# Mutations in a minibinder against a Nitrososphaerota DUF98 domain-containing protein

The site on this DUF98 domain-containing protein from Nitrososphaerota posed a mixed chemical problem. Its β-strands exposed leucine, isoleucine and tyrosine side chains among lysines, arginines and small polar groups. A binder had to cover the nonpolar patches while accommodating the charges beside them.

Target sequence: MPQIFNVKNHHLITIDDIYKLEKISDQKFDLVQRILLIDLGNTQQLLDILNNTKTQIRVLSQIEQRDIIKRKSCIISSTNDILAYANSKIYSRKMPFDVLEEIRECKKGIGKIILYHRLEIFKKITEIGYVPGKYIFKNYSLFHMDYRICRINEIFPIQTK

Starting binder, 63 residues: MSEETKKAVKAILEQFDKAAFKDPVLTKFFKEDFLEDLAEAENDKERKQVIKEMLKALKKLEE

The two are predicted to dock like this:
């Protein structure tokens, strides 16, 4: 059973929490890994830059039950490598209708939809973690006008090359 | 939970067990979410939706 190391901060994860994670796991994360764990921007755009080409979102499943949309997706490189997995809970009651309709289309990443509609958000990362030899991860929420509109778990596989 | 639903859940879980050798990170990611979604479902309609979407996701990953 793989060991999981994690650090939680119910206010906001910072660089100090990365140092704490490095200490408890006896692991030094490289620059890319530290950026992925702490990034407060659009994950797909960051991965476009890091991959030096445009990535694609693939919505693997999407279920809407009791005003919550549960989406499973991945971000794929131009060479068809999976760069990230995301599990998202989207609280539909707090979403503008046009944003919600685009989410229901299952074609674009949530971050791109938010950007296109100029929705002002606050991204709050509350947990980061590491599974040796396998992946790093983070858990965060997106807030619009003090309402939580999304909860997202992102997993970044560790390249073994 | 109907017998049809139980059979479908068992088949999906067997598929995750087979996949563990190839990509244990991916298997753990999807299996844990599948079990959580099933536990949160309040009726058989919701369970069938969870099953349908998981089968769709697994098919897309085989592409």
């Amino acid at each position: 059973m793989p060991q999981i190391f994690n650090v939680k901060n119910h206010h906001l994860i910072t660089i100090d929490d990365i140092y704490k994670l490095e200490k408890i796991s006896d692991q030094k994360f490289d620059l890319v890994q530290r950026i992925l764990l702490i990034d407060l921007g659009n994950t797909q755009q960051l991965l476009d830059i890091l991959n030096n080409t445009k990535t694609q979102i693939r919505v693997l499943s999407q279920i809407e039950q009791r005003d919550i949309i549960k989406r499973k997706s991945c971000i794929i490189s131009s060479t068809n490598d999976i760069l990230a997995y995301a599990n998202s809970k989207i609280y539909s009651r707090k979403m503008p209708f046009d944003v919600l309709e685009e989410i229901r289309e299952c074609k674009k990443g949530i971050g791109k939809i938010i950007l296109y509609h100029r929705l002002e958000i606050f991204k709050k990362i509350t947990e980061i973690g590491y599974v040796p030899g396998k992946y790093i991860f983070k858990n965060y929420s997106l807030f619009h006008m003090d309402y939580r509109i999304c909860r997202i778990n992102e997993i970044f596989p560790i390249q073994t090359k | 939970m109907s017998e049809e639903t139980k059979k479908a859940v068992k088949a999906i879980l067997e598929q995750f067990d087979k996949a563990a050798f190839k990509d244990p990170v991916l298997t753990k990611f999807f299996k844990e979410d599948f079990l959580e979604d099933l536990a949160e479902a309040e009726n058989d309609k919701e369970r069938k939706q969870v099953i349908k979407e998981m089968l769709k996701a697994l098919k897309k990953l085989e592409e």

All structures, and all gains, losses and ties in binding, were estimated by computation rather than measured. In each round, a mutation was made in the reference, meaning the best binder so far, and compared with it. The starting binder, which met the target mainly through helices 2 and 3, was the first reference.

## Round 1: aspartate 37 to tyrosine

Binder Asp37, in helix 2, formed salt bridges with target Lys70 and Lys72. With tyrosine there, predicted affinity fell. The variant could not be placed reliably on the target, probably because a bulky neutral ring could not replace a carboxylate between lysines.

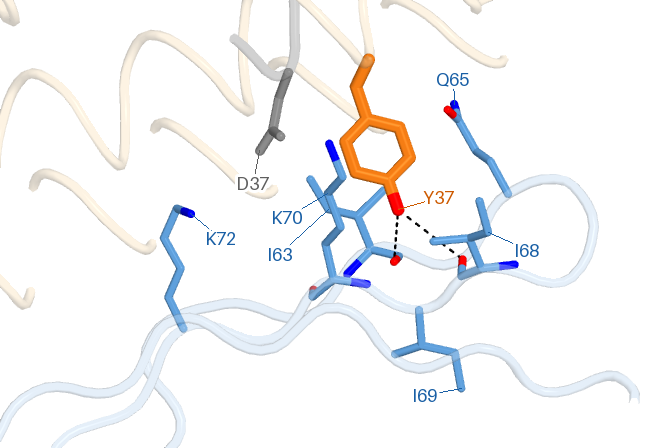
Aspartate 37 to tyrosine near target Lys70 and Lys72, with the old side chain gray, the new one orange and target residues blue. Each close-up shows one of several predicted models, with close polar atoms joined by dashes; the description keeps to bonds found in a majority of the models.

## Round 2: leucine 26 to alanine

Binder Leu26, in helix 2, rested against target Tyr85. For the alanine variant, binding was expected to be on par with the reference's. Ala26 only grazed the tyrosine, suggesting that leucine's bulk contributed little. The mutation was not kept.

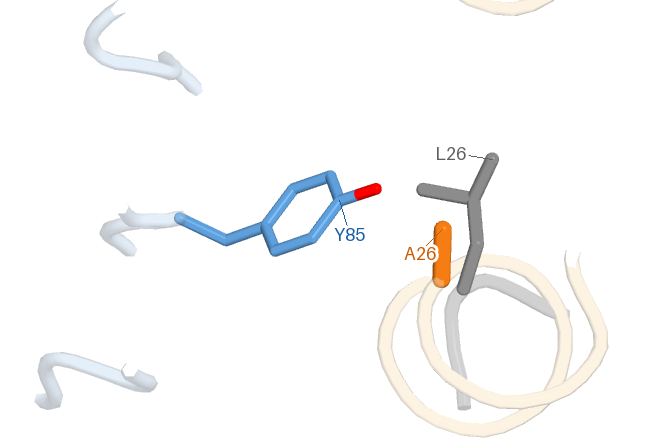
Leucine 26 to alanine beside target Tyr85.

## Round 3: glutamate 46 to phenylalanine

Binder Glu46, in helix 3, lay against target Gln65, shared a backbone hydrogen bond with it and paired with target Arg66. The phenylalanine variant showed poorer predicted binding. No dependable binding geometry emerged; a nonpolar ring presumably suited this polar edge badly.

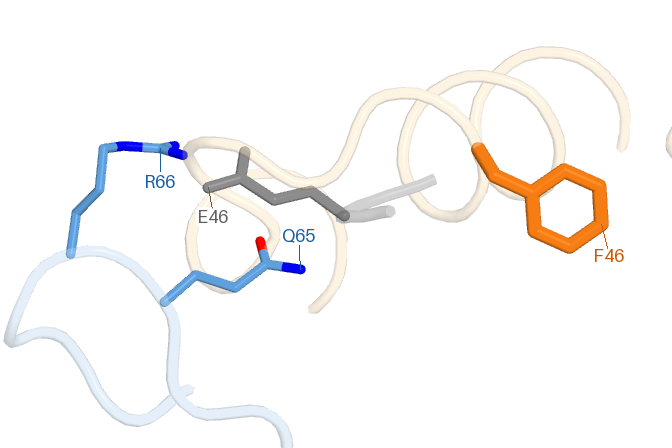
Glutamate 46 to phenylalanine near target Gln65 and Arg66, with the variant superposed on the earlier pose.

## Round 4: lysine 60 to methionine

Binder Lys60, in helix 3, hydrogen-bonded to the backbone of target Val59 and leaned on target Leu60. Methionine had no net effect on computed binding. It lay against target Arg58 and Leu60, perhaps offsetting the lost hydrogen bond with nonpolar contact. The reference was unchanged.

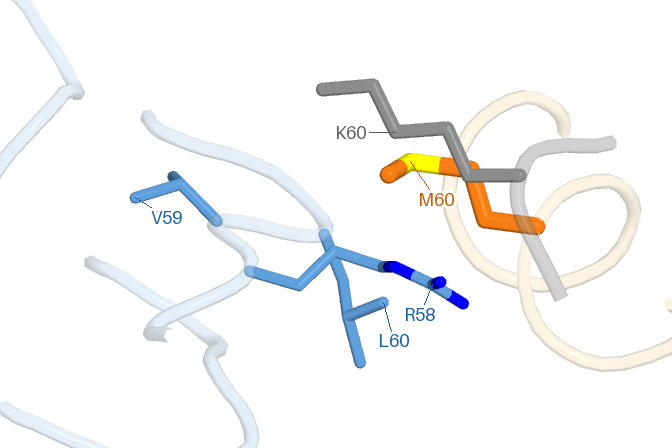
Lysine 60 to methionine beside target Arg58, Val59 and Leu60.

## Round 5: aspartate 33 to alanine

Binder Asp33, in helix 2, touched target Lys72 and Asn87, forming a salt bridge with the former and a hydrogen bond with the latter. Alanine was evaluated there, and the prediction was strongly favorable.

Ala33 still touched both residues. Binder Phe34 gained contact with target Ser61 and Lys72, and binder Glu53 hydrogen-bonded to Ser61, while binder Met54 left Lys72. The aspartate's polar bonds may not have repaid the cost of stripping water from its charge, and a methyl group, which also favors helices, may have let the binder seat better. This variant became the reference.

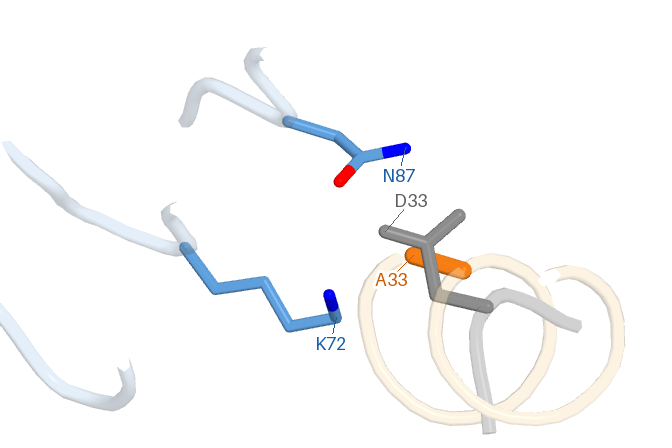
Aspartate 33 to alanine beside target Lys72 and Asn87.

## Round 6: leucine 26 to alanine, with Ala33

Binder Leu26 still rested against target Tyr85 in the new reference. Under the mutation to alanine, modelled affinity moved upward. Ala26 now sat against the tyrosine, while binder Ala33 lost contact with target Lys72. The contacts did not readily explain the gain, although the contrast with round 2 suggested that a small residue helped only once the helix had resettled. The double mutant became the reference.

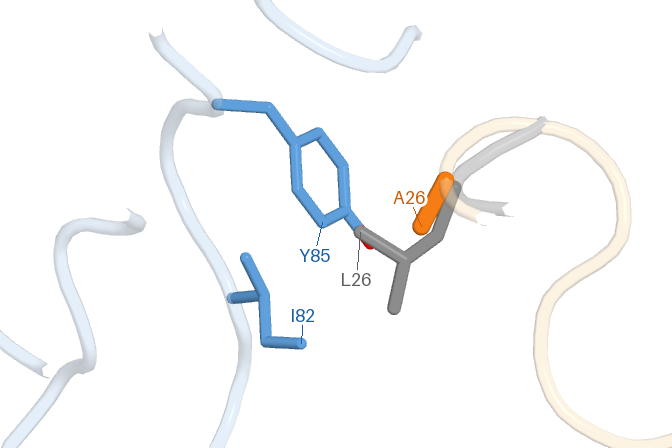
Leucine 26 to alanine near target Ile82 and Tyr85.

## Round 7: phenylalanine 30 to histidine

Binder Phe30, in helix 2, lay against target Leu60, Lys72 and Tyr85. With histidine, the binder's predicted affinity dropped. His30 retained only Leu60, and binder Asp23 lost its hydrogen bond to Tyr85. The more polar ring was probably a poor match for this largely nonpolar patch.

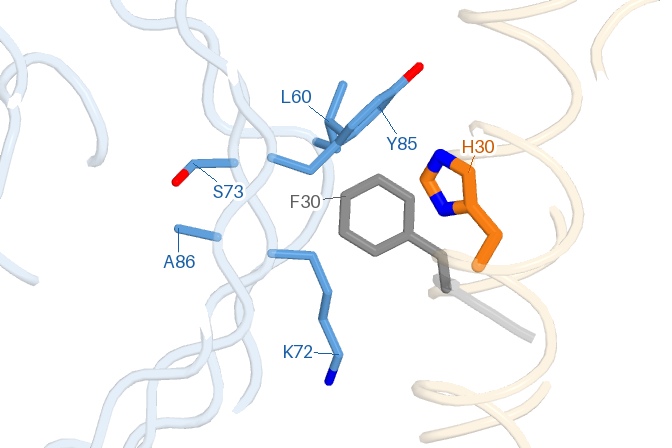
Phenylalanine 30 to histidine near target Leu60, Lys72 and Tyr85.

## Round 8: valine 50 to isoleucine

Binder Val50, in helix 3, only brushed target Ile63 and Gln65. The isoleucine variant was expected to bind about as well as the reference. Ile50 reached Ile63 properly, but binder Phe34 and Glu53 lost their contacts with target Ser61, so gains and losses may have cancelled. Valine was retained.

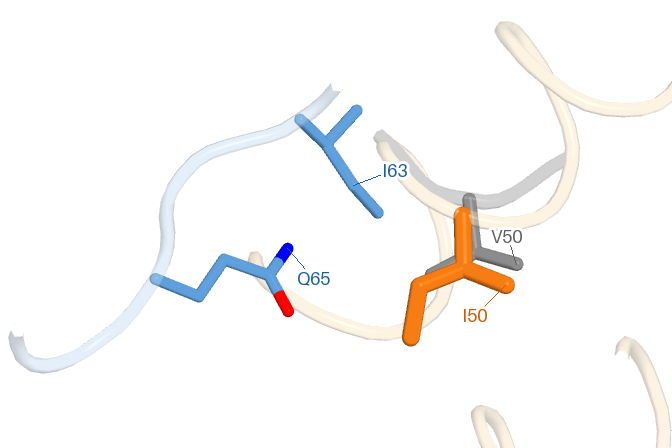
Valine 50 to isoleucine beside target Ile63 and Gln65.

## Round 9: glutamate 46 to tyrosine

Binder Glu46 still engaged target Gln65 and Arg66. The tyrosine variant showed much poorer modelled binding. Tyr46 found no stable partner, and the binder shifted, bringing its Ile12, Gln15 and Phe16 onto the target while its Glu40 and Glu42 lost contacts with Arg66. Together with round 3, this suggested that the glutamate helped fix the binder's position in a way aromatic rings could not.

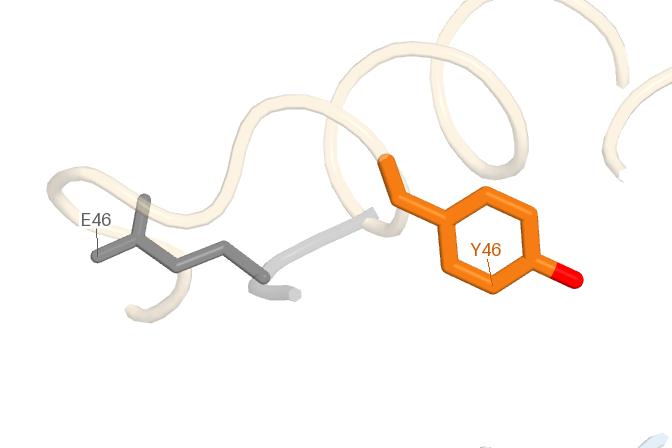
Glutamate 46 to tyrosine, with the earlier binder superposed on the variant's pose.

## Round 10: glutamate 42 to isoleucine

Binder Glu42, in the loop between helices 2 and 3, lay against target Arg66 and formed a salt bridge with it. Isoleucine brought no net change in predicted binding and was not adopted. Ile42 kept the contact without the charge pairing, which was perhaps dispensable because binder Glu46 also served that arginine.

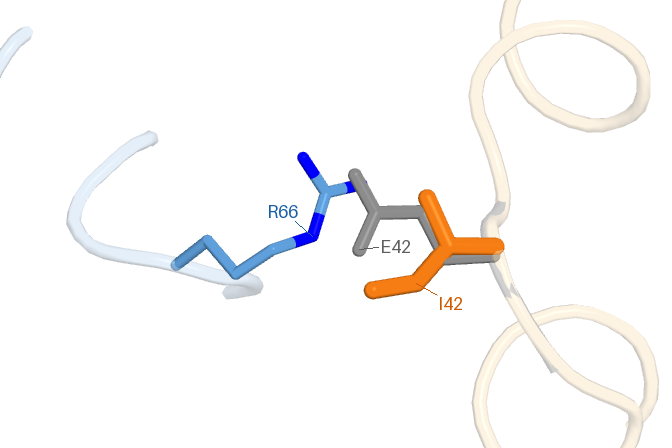
Glutamate 42 to isoleucine beside target Arg66.

## Round 11: glutamine 49 to glutamate

Binder Gln49, in helix 3, touched target Ile63 and Gln65 and hydrogen-bonded to the latter. The computed verdict on glutamate was neutral. Glu49 preserved only the hydrogen bond, suggesting that the other contacts mattered little. Glutamine stayed.

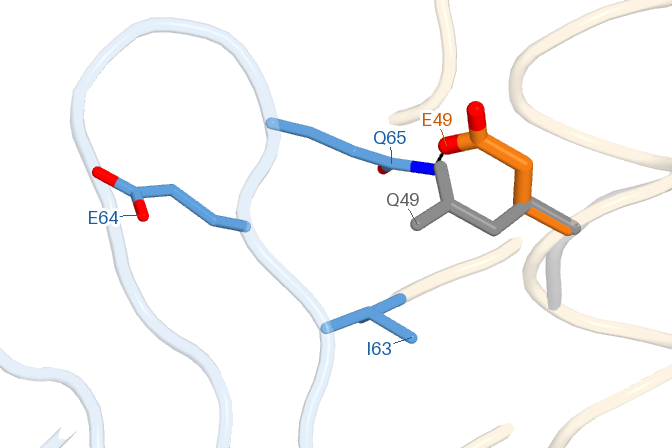
Glutamine 49 to glutamate near target Ile63, Glu64 and Gln65.

## Round 12: phenylalanine 34 to lysine

Binder Phe34, in helix 2, lay against target Ser61 and Lys72. Under the mutation to lysine, predicted affinity moved sharply downward. The variant had no credible placement on the target. Losing the nonpolar ring and putting a positive charge beside Lys72 could both have contributed.

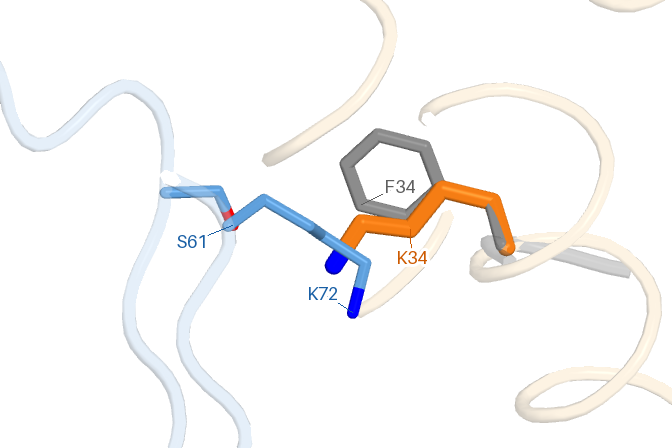
Phenylalanine 34 to lysine near target Ser61 and Lys72, with the variant superposed on the earlier pose.

## Round 13: glutamine 49 to alanine

Binder Gln49 contacted target Ile63 and hydrogen-bonded to target Gln65. With alanine, modelled affinity stayed where it was. Ala49 scarcely reached either residue, implying that even the hydrogen bond preserved in round 11 was expendable. The reference stood.

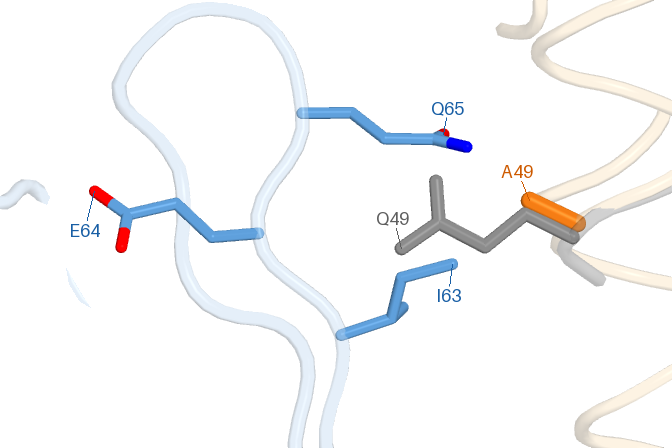
Glutamine 49 to alanine near target Ile63, Glu64 and Gln65.

## Round 14: phenylalanine 30 to leucine

Binder Phe30 spanned target Leu60, Lys72 and Tyr85. For the leucine variant, binding was expected to match the reference's. Leu30 held Leu60 and Lys72 but not Tyr85. Set beside the histidine result, this suggested that nonpolar character mattered more than aromaticity here. Phenylalanine was retained.

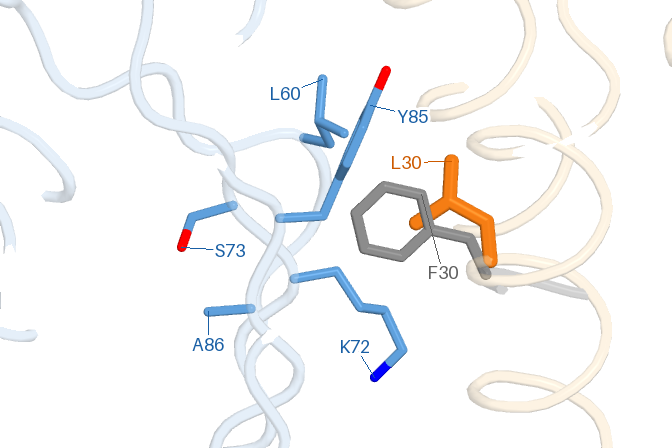
Phenylalanine 30 to leucine near target Leu60, Lys72 and Tyr85.

## Round 15: phenylalanine 34 to tyrosine

Binder Phe34 rested on target Ser61 and Lys72. The tyrosine variant showed far poorer predicted binding. Tyr34 touched Lys72 and hydrogen-bonded to Ser61, but the binder moved, losing the hydrogen bonds from its Asp23 to target Tyr85 and from its Glu40 to target Arg66. As with lysine, a polar tip seemed hard to accommodate here, even with a partner available.

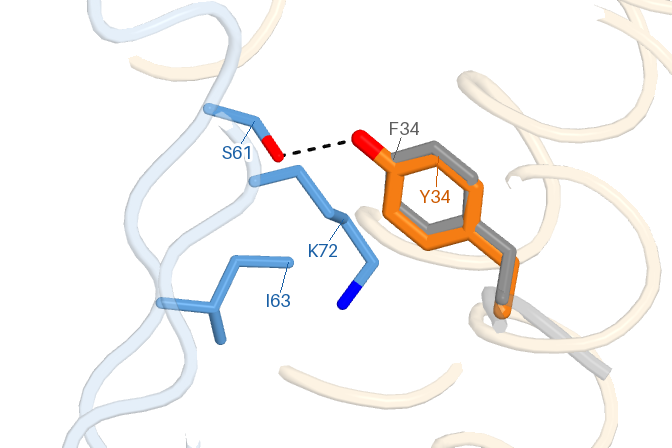
Phenylalanine 34 to tyrosine near target Ser61, Ile63 and Lys72.

## Round 16: phenylalanine 29 to threonine

Binder Phe29, in helix 2, covered target Tyr85, Ala86, Asn87, Asn153 and Ile155. Threonine caused a large impairment in computed binding. Thr29 reached only Ile155, and binder Phe34 also lost its contacts. A short, β-branched side chain probably could not cover this broad patch, and may have weakened the helix.

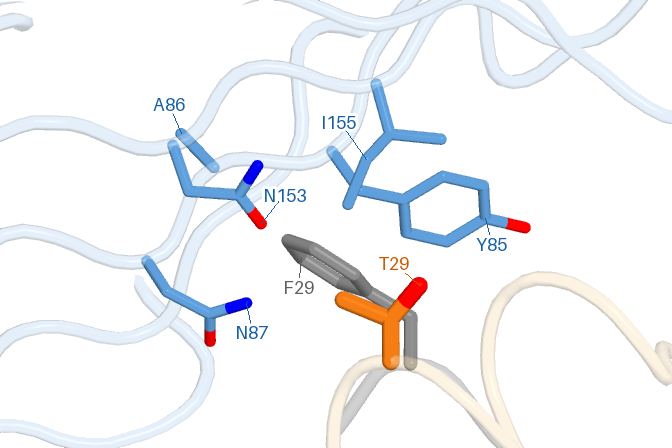
Phenylalanine 29 to threonine near target Tyr85, Ala86, Asn87, Asn153 and Ile155.

## Round 17: glutamate 42 to serine

Binder Glu42 paired with target Arg66 from its loop. Serine was assessed in its place, and the prediction was neutral. Ser42 hardly met the arginine, which, together with the isoleucine result, suggested that neither charge nor bulk was needed. Glutamate remained.

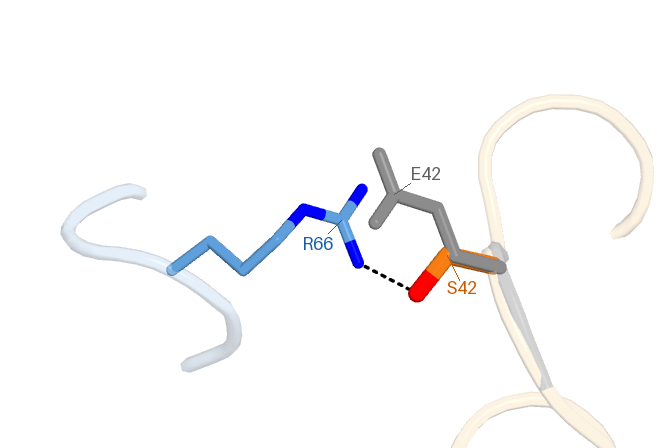
Glutamate 42 to serine beside target Arg66.

## Round 18: glutamate 63 to glutamine

Binder Glu63, the C-terminal residue, only skimmed target Arg58. Under the mutation to glutamine, predicted affinity did not move. Gln63 made no persistent contact, as might be expected of a peripheral chain end. The mutation was not kept.

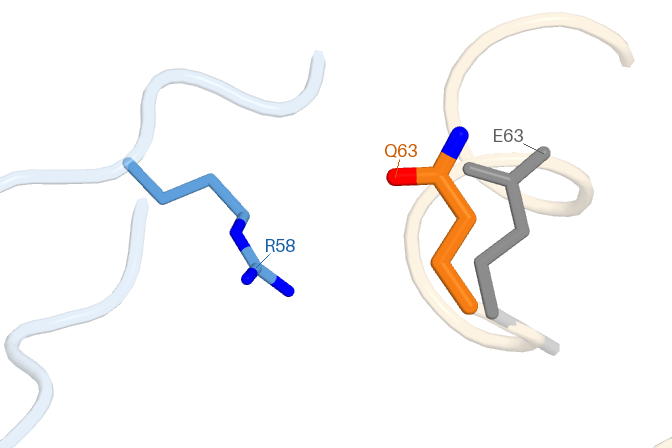
Glutamate 63 to glutamine near target Arg58.

## The resulting design

The best design carried aspartate 33 to alanine and leucine 26 to alanine. It was predicted to bind far better than the starting binder, through a confidently modelled interface.

Final binder: MSEETKKAVKAILEQFDKAAFKDPVATKFFKEAFLEDLAEAENDKERKQVIKEMLKALKKLEE

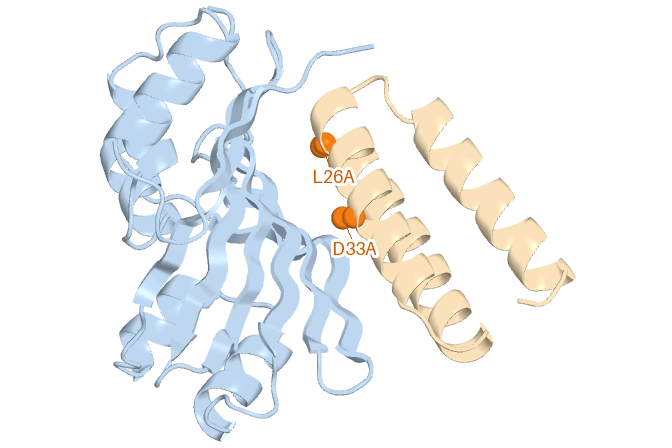
The whole final complex, with the target pale blue, the binder pale orange and the side chains that differ from the start as orange spheres.

## What the predictions favored

The predictions favored a nonpolar face on binder helix 2. Position 29 called for a large side chain over the target's Tyr85, Asn87 and Ile155. Position 30 accepted phenylalanine or leucine against target Leu60, but suffered with histidine. Position 34, beside target Ser61 and Lys72, was best left as phenylalanine, although its direct contacts came and went among comparable variants and so did not fully explain its importance. Alanine was preferred at position 33 and, in that background, at position 26.

Acidic residues were favored at selected sites: binder Asp37 against target Lys70 and Lys72, and binder Glu46 against target Gln65 and Arg66. Binder positions 42, 49, 50, 60 and 63 tolerated the mutations tried without predicted gain.

The changes to avoid were aromatic rings in place of Asp37 or Glu46, threonine at position 29, and polar groups at positions 30 and 34. A salt bridge or hydrogen bond did not by itself justify a residue: the largest predicted gain came from removing an aspartate that made both.